# Interface variants of a nanobody against a bacterial adhesin domain-containing protein

The starting design is a 126-residue nanobody (VHH) modeled against a bacterial adhesin domain-containing protein, of which the sequence shown may be a single domain. All structures and binding effects described here are computed rather than measured.

Target sequence: MNIVKITNGKLELRKPNGSLIRTIKSSGVINGDINQDGSLILVTTDKGQVELRKESGSLIRTIASTNSTNARFSGQDILVTKTNGKIEVRKESGSLIRTI

Starting design: EVQLVESGGGVVQPGGSLRLSCAASGFIFRLSVMYWYRQAAGIERELIASITPRGNTYYVDSVKGRFTISRDNSENTMYLQMNSLRAEDTGLYYCAKQENSYGYISGYSYAPKLVWGQGTLVTVSS

Backbone model:
Amino acid sequence: MNIVKITNGKLELRKPNGSLIRTIKSSGVINGDINQDGSLILVTTDKGQVELRKESGSLIRTIASTNSTNARFSGQDILVTKTNGKIEVRKESGSLIRTI
Amino acid sequence: EVQLVESGGGVVQPGGSLRLSCAASGFIFRLSVMYWYRQAAGIERELIASITPRGNTYYVDSVKGRFTISRDNSENTMYLQMNSLRAEDTGLYYCAKQENSYGYISGYSYAPKLVWGQGTLVTVSS
């Protein structure tokens, strides 16, 4: 199972043994996640954005535009943590389902 | 090893001021969202302020205009300037950071756990 690693604001895709596969985003990364089959990557930026990307690094869409501190896959959904401590539950499309 | 060490708590009269510090180590502070929580006796911990790497801030309404969160990335230290203190501000004050996520996560899960300091006591009394 591939992993993501944050190194000095860089988000890297790596093999389980630690070997670098590629750099997904080169700067401004504060958090990241990878889905179960390794096909999709979430990138949370220091500007408070959440990006959904392919494992290739290609941007699919921006899930959240502001005030985000983390994002994680949860089944088919995305959980976005906000600066006020609340969590937005969003579809992969970015559509808000609820706030908890 | 992540460490968060709060200091600057004490006893102060209503209307007074205190400045809390949170010395951080064991992680890349300049890229982390940092938080202040407080806990009054018999109450769950309450988020009172947060600050992003870029310096964007959040305050709960009860402290807005009286408290100021700040960070010094060169010193790996976060601060809370508390002015116009009231008796209801009495409690343990904790700094916290969001636990970084990495690797594979399956199924539905809630937000990552926070990493906490030990707390510093603030008492506002006559």

Numbering runs sequentially along each chain and follows no antibody scheme. Target residues are always labeled as such; all others belong to the binder.

In CDR1, I28 and L31 rest against target N8, and V33 against target T69. In CDR2, P53 meets target D46, while R54 forms a salt bridge with that aspartate and lies close to the like-charged target K47. S50, Y58 and framework residue L47 cover target T83 and N84. In CDR3, Q98 hydrogen-bonds to target N31 and T69, S101 bonds to the backbone of target G32, and Y104 and S106 lie on the patch formed by target N35 and Q36.

## Contacts across the three CDRs

Candidate 1 is P53→R + Y110→E. P53 sits against target D46, and Y110 in CDR3 grazes target R72, L79 and I100. Given these edits, predicted binding drops sharply. The variant cannot be placed reliably, so its contacts are unknown. Losing proline's rigidity or putting a carboxylate near hydrophobic side chains could each be costly, but the two effects cannot be separated.

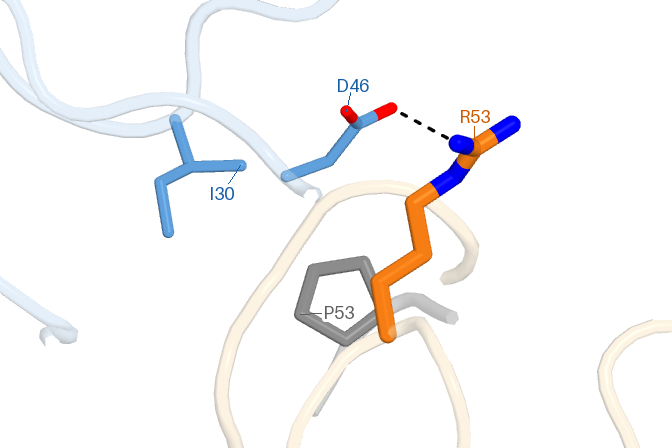
P53→R beside target I30 and D46, with the old side chain in gray, the new one in orange and target residues in blue. In every panel, a dashed line is a polar contact in that particular model; some don't hold up in repeat predictions, and the text doesn't count them.

Candidate 2, Q98→S, shortens the side chain that hydrogen-bonds to target N31 and T69. Modeling suggests that it greatly loosens binding versus the running best, still the starting design. No dependable binding geometry emerges. Serine is polar too, but probably cannot span the distance that the glutamine amide covers.

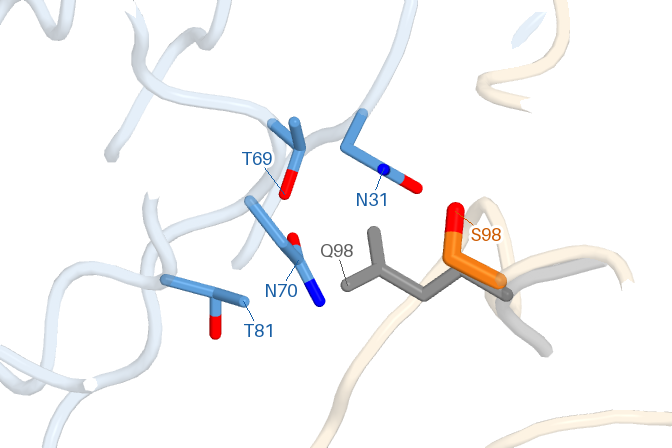
Q98→S with target N31, T69, N70 and T81, the variant superimposed on the earlier design's pose.

Candidate 3, S101→D, puts an acid in place of the serine bonded to the backbone of target G32. The predicted effect on binding is neutral, and the edit is not kept. D101 has no persistent target partner, which suggests that the serine's bond contributes little in this design.

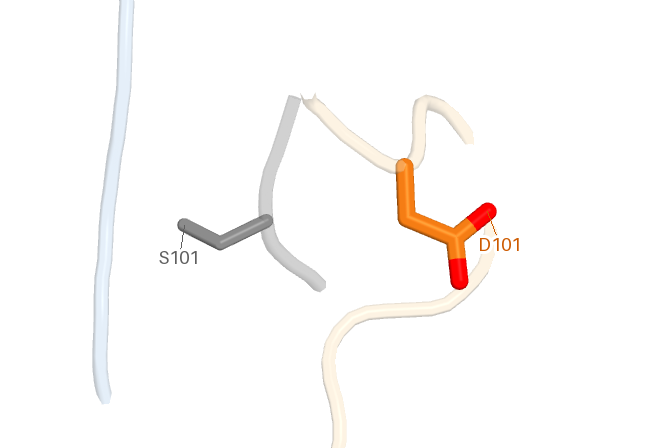
S101→D, with the old binder superimposed on the new pose and no target residue near enough to draw.

Candidate 4, P53→D + R54→H, replaces both residues lying against target D46, including the arginine that forms the salt bridge and touches target K47. The pair yields a much looser predicted binder, whose position on the target is uncertain. A plausible cause is that an acid now faces target D46 while the mostly neutral histidine cannot replace arginine's charge, although neither edit is tested alone.

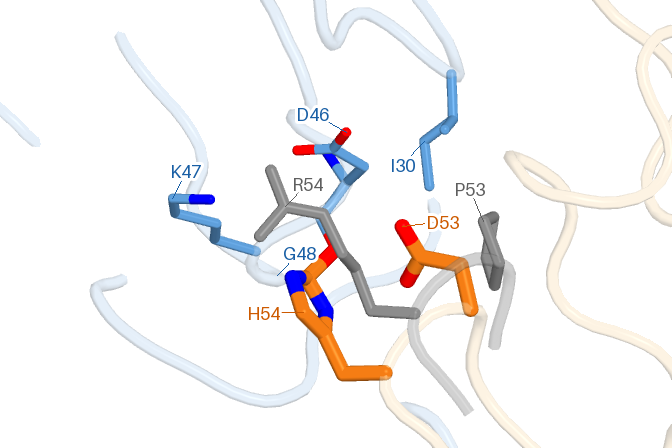
P53→D + R54→H near target I30, D46, K47 and G48.

Candidate 5, L31→F, enlarges a CDR1 residue resting on target N8. With this edit, computed binding drops. The model settles on no clear arrangement, so contacts do not explain the loss; the rigid ring may simply fit this target loop less well than leucine.

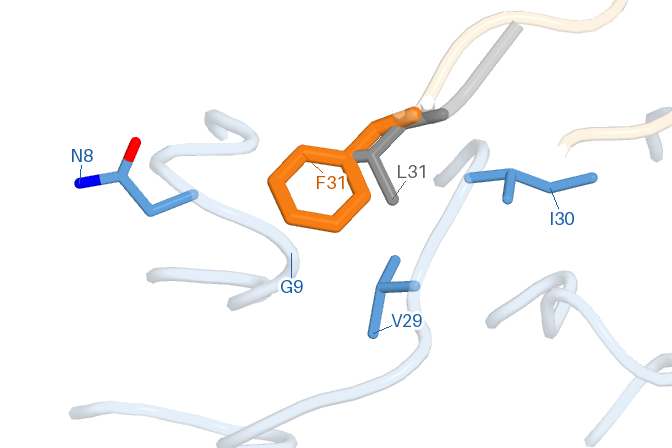
L31→F beside target N8, G9, V29 and I30.

Candidate 6, V33→T, exchanges a methyl group for a hydroxyl where the binder meets target T69. The calculation suggests that this loosens binding relative to the running best. No trustworthy pose is available. Since the two side chains are similar in shape, the penalty may come from burying a hydroxyl without a partner.

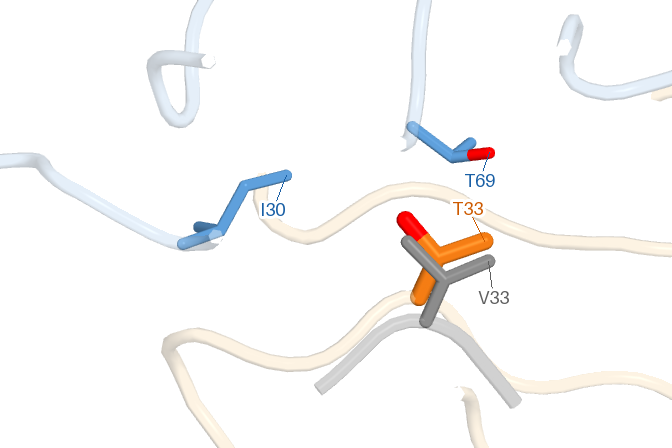
V33→T next to target I30 and T69.

## CDR3 and the target surface around D33 to Q36

Candidate 7, Y104→R, replaces an aromatic ring lying on target N35 and Q36 with a long cationic side chain. Evaluated for its effect on binding, it is predicted to be neutral and is not carried forward. R104 touches the same residues, so this contact apparently does not require a ring.

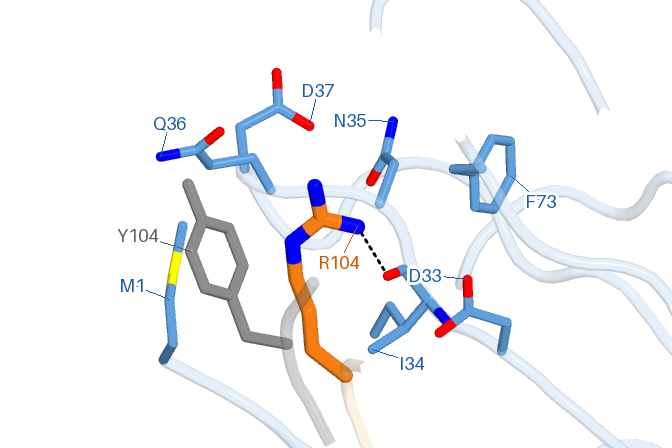
Y104→R among target residues including D33, N35, Q36 and D37.

Candidate 8, I105→L, shifts the branch point of a side chain that only brushes target D33, R72 and F73. It yields a binder predicted to be equivalent to the running best, which stays unchanged. L105 makes no lasting contact, consistent with a peripheral role. Q98 gains a hydrogen bond to target N70 without evident benefit.

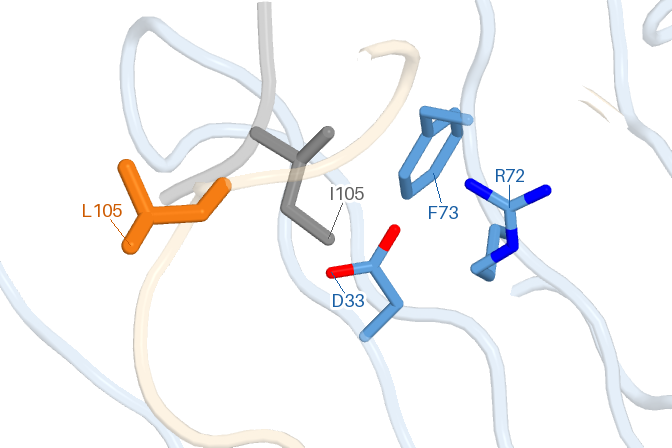
I105→L near target D33, R72 and F73.

Candidate 9, V33→T + G103→F, alters the valine on target T69 together with a glycine that skims target I3, V4 and D33. Predicted binding falls steeply, and the complex is too uncertain for contacts to be assigned. The loss exceeds that of V33→T alone, suggesting that phenylalanine adds a penalty in this setting, perhaps through its bulk.

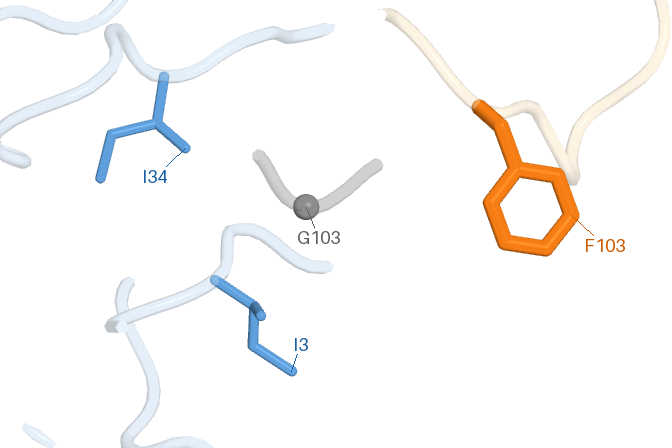
G103→F with target I3 and I34, the variant superimposed on the earlier design's pose.

## The strands around target R72 and the CDR2 margin

Candidate 10, S101→N, introduces an amide at the position bonded to the backbone of target G32. The modeled complex suggests that this tightens binding, and the candidate becomes the running best. N101 keeps the backbone bond, adds a hydrogen bond to target N70 and nestles against target G32 and R72. Asparagine reaches farther than serine and, unlike aspartate, has a side chain that donates hydrogen bonds as well as accepting them, which probably suits this polar site.

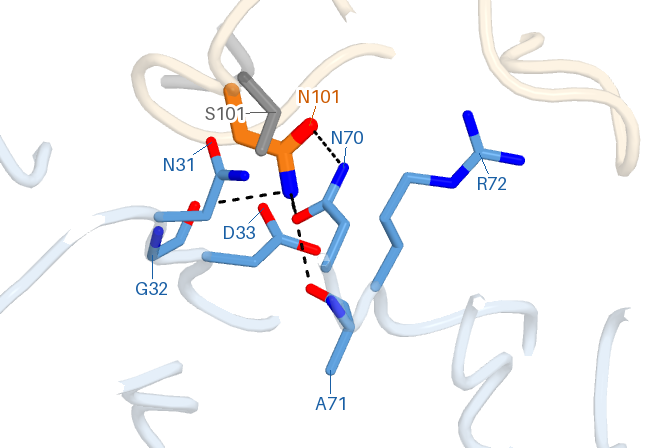
S101→N amid target N31, G32, D33, N70, A71 and R72.

Candidate 11 adds A111→Y to that design, at an alanine in marginal contact with target I87. The computed verdict on binding is favorable, so the running best now carries S101→N + A111→Y. Y111 lies against target I87, and N56 in CDR2 gains a hydrogen bond to target N67. The ring likely covers hydrophobic surface that a methyl group leaves exposed.

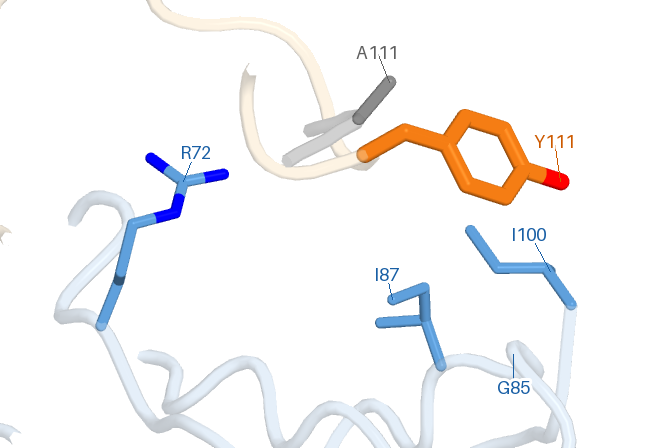
A111→Y beside target R72, G85, I87 and I100.

Candidate 12, N101→S, restores the starting serine. In the running best, N101 bonds to target N70 and the backbones of target G32 and A71, and also contacts target R72. The reversion yields a looser predicted binder. S101 bonds only to target R72, and the link from N56 to target N67 disappears. The asparagine's network thus appears to remain useful with Y111 present.

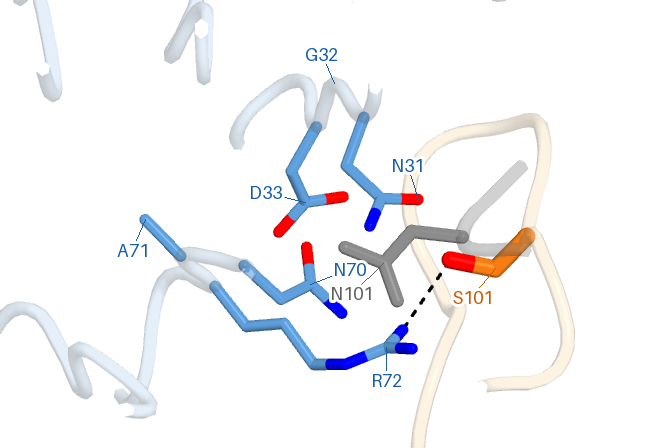
N101→S with target N31 to D33 and N70 to R72.

Candidate 13, Q98→N, removes one methylene from the glutamine, which now hydrogen-bonds to target T69 and N70. Given this edit, modeled binding drops heavily. N98 retains an amide but hardly reaches either residue. Together with the serine variant, this points to a need for length as well as polarity at position 98.

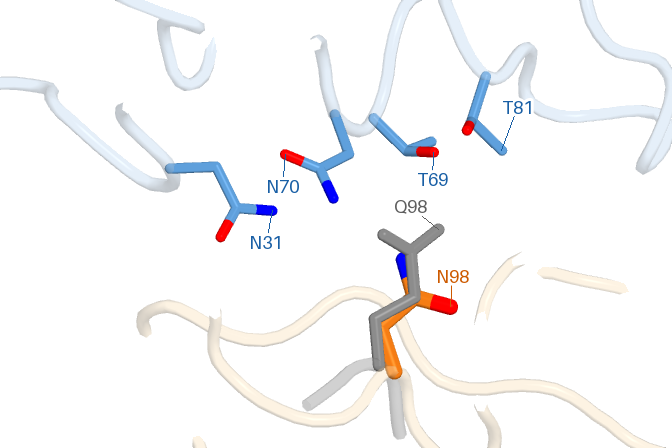
Q98→N facing target N31, T69, N70 and T81.

Candidate 14 is N56→G + Y110→F. N56 bonds to target N67, while Y110 covers target L79 and I100, hydrogen-bonds to target R98 and uses its backbone to bond to target R72. The model suggests that the pair loosens binding versus the running best. F110 preserves the hydrophobic contacts, but the hydrogen bonds at both positions are gone, as is the contact of Y104 with target Q36. Lost polar interactions may be responsible, though each edit's share is unresolved.

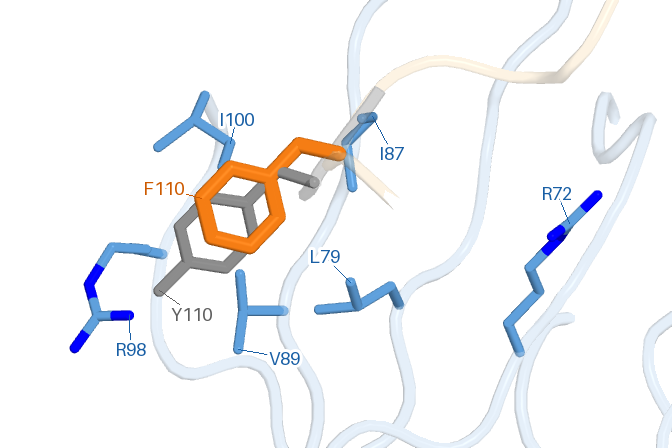
Y110→F among target R72, L79, I87, V89, R98 and I100.

Candidate 15, G55→D + N101→S, changes a CDR2 glycine with no regular target contact and the asparagine that bridges target G32, N70 and A71. The predicted effect on binding is unfavorable. D55 finds no stable partner, S101 again bonds only to target R72, and L31 gains contact with target N8. The result resembles that of N101→S alone, so the reversion could account for it.

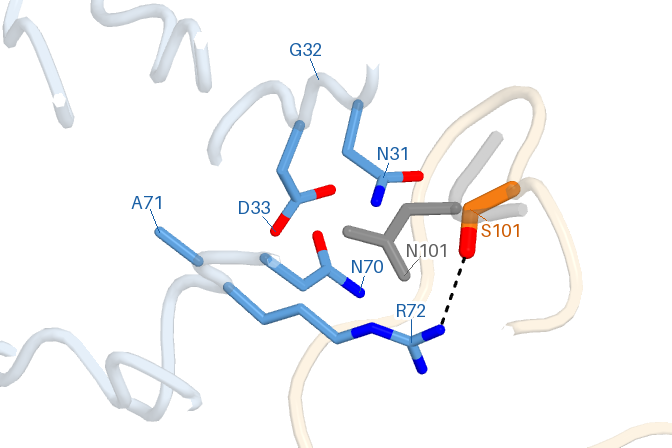
N101→S near target N31, G32, D33, N70, A71 and R72.

## CDR3 at the target strand from V4 to I6

Candidate 16 is N100→H + G103→N. Both original residues make only glancing contacts, N100 with target I30 and N31, and G103 with target D33 and I34. Applied to the running best, the pair yields a much tighter predicted binder and is carried forward. H100 rests on target I6, whereas N103 has no consistent target contact. The E99 backbone and both the backbone and side chain of N101 gain hydrogen bonds to target N31, while N56 loses target N67 and Y104 loses target Q36. The edits may seat CDR3 more closely on the strands, but neither can be credited alone, since N103 could act through loop shape.

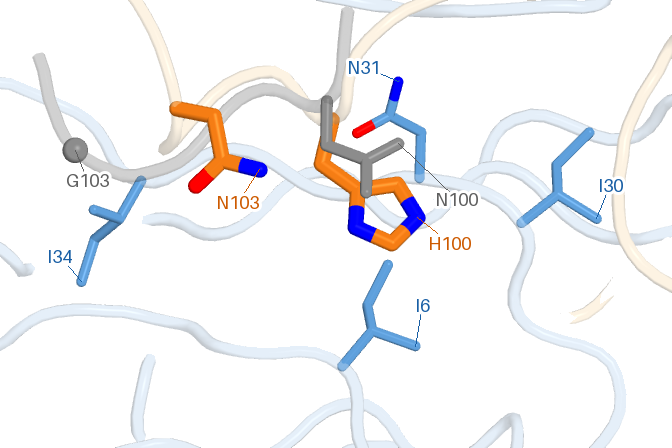
N100→H + G103→N with target I6, I30, N31 and I34.

Candidate 17, Y102→E, replaces a tyrosine that lies across target V4, K5 and I6 and hydrogen-bonds to the backbone of target I6. Expected binding drops markedly, and the edit is not kept. E102 touches only target K5. Elsewhere, E99 loses its backbone bond to target N31, N101 no longer presses against that residue, and S106 loses a bond to target R72. The tyrosine probably anchors the surrounding loop in a way that glutamate cannot, even beside a lysine.

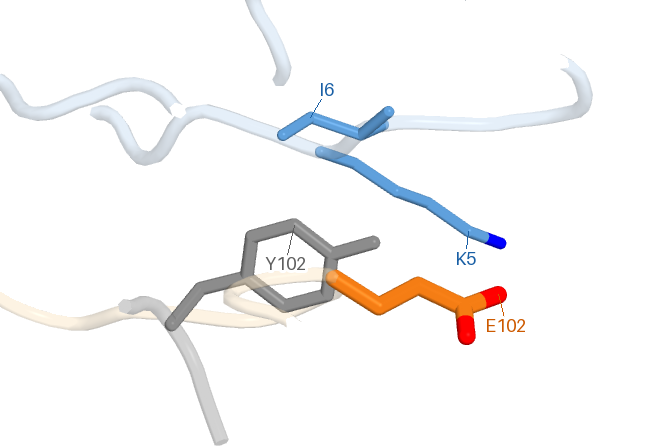
Y102→E beside target K5 and I6, with the old binder superimposed on the new pose.

## The assembled interface

The best design overall is candidate 16, which carries N100→H + S101→N + G103→N + A111→Y. It is predicted to bind far better than the starting design, and its interface is modeled with confidence.

Final design: EVQLVESGGGVVQPGGSLRLSCAASGFIFRLSVMYWYRQAAGIERELIASITPRGNTYYVDSVKGRFTISRDNSENTMYLQMNSLRAEDTGLYYCAKQEHNYNYISGYSYYPKLVWGQGTLVTVSS

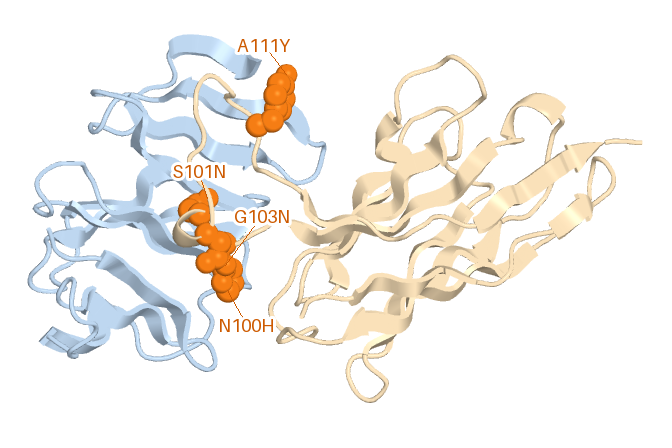
The whole final complex, with the target in pale blue, the binder in pale orange and side chains that differ from the start as orange spheres.

The predictions favor a CDR3 that lies across the target's strands, with neutral amides at the center and rings on either side. Position 98 needs the reach of glutamine to engage target T69 and N70. At 101, asparagine does better than serine or aspartate, linking target N31 and G32 with target N70 and A71. On one side, Y102 covers target V4 to I6, and H100, favored jointly with N103, also meets target I6. On the other, Y110 covers target L79 and I100, and Y111 covers target I87.

Outside CDR3, the models favor keeping aliphatic L31 and V33, along with P53 and the positively charged R54 opposite target D46. The contacts of L47, S50 and Y58 with target T83 and N84 persist but are untested. Positions 104 and 105 each tolerate the one substitution tried, without gain.

The predictions argue against shortening Q98 or N101, replacing Y102 with an acid, and placing threonine at 33 or phenylalanine at 31. With less certainty, because these edits occur only in pairs, they also disfavor charged residues at 53, histidine at 54, phenylalanine at 103 and the loss of tyrosine at 110.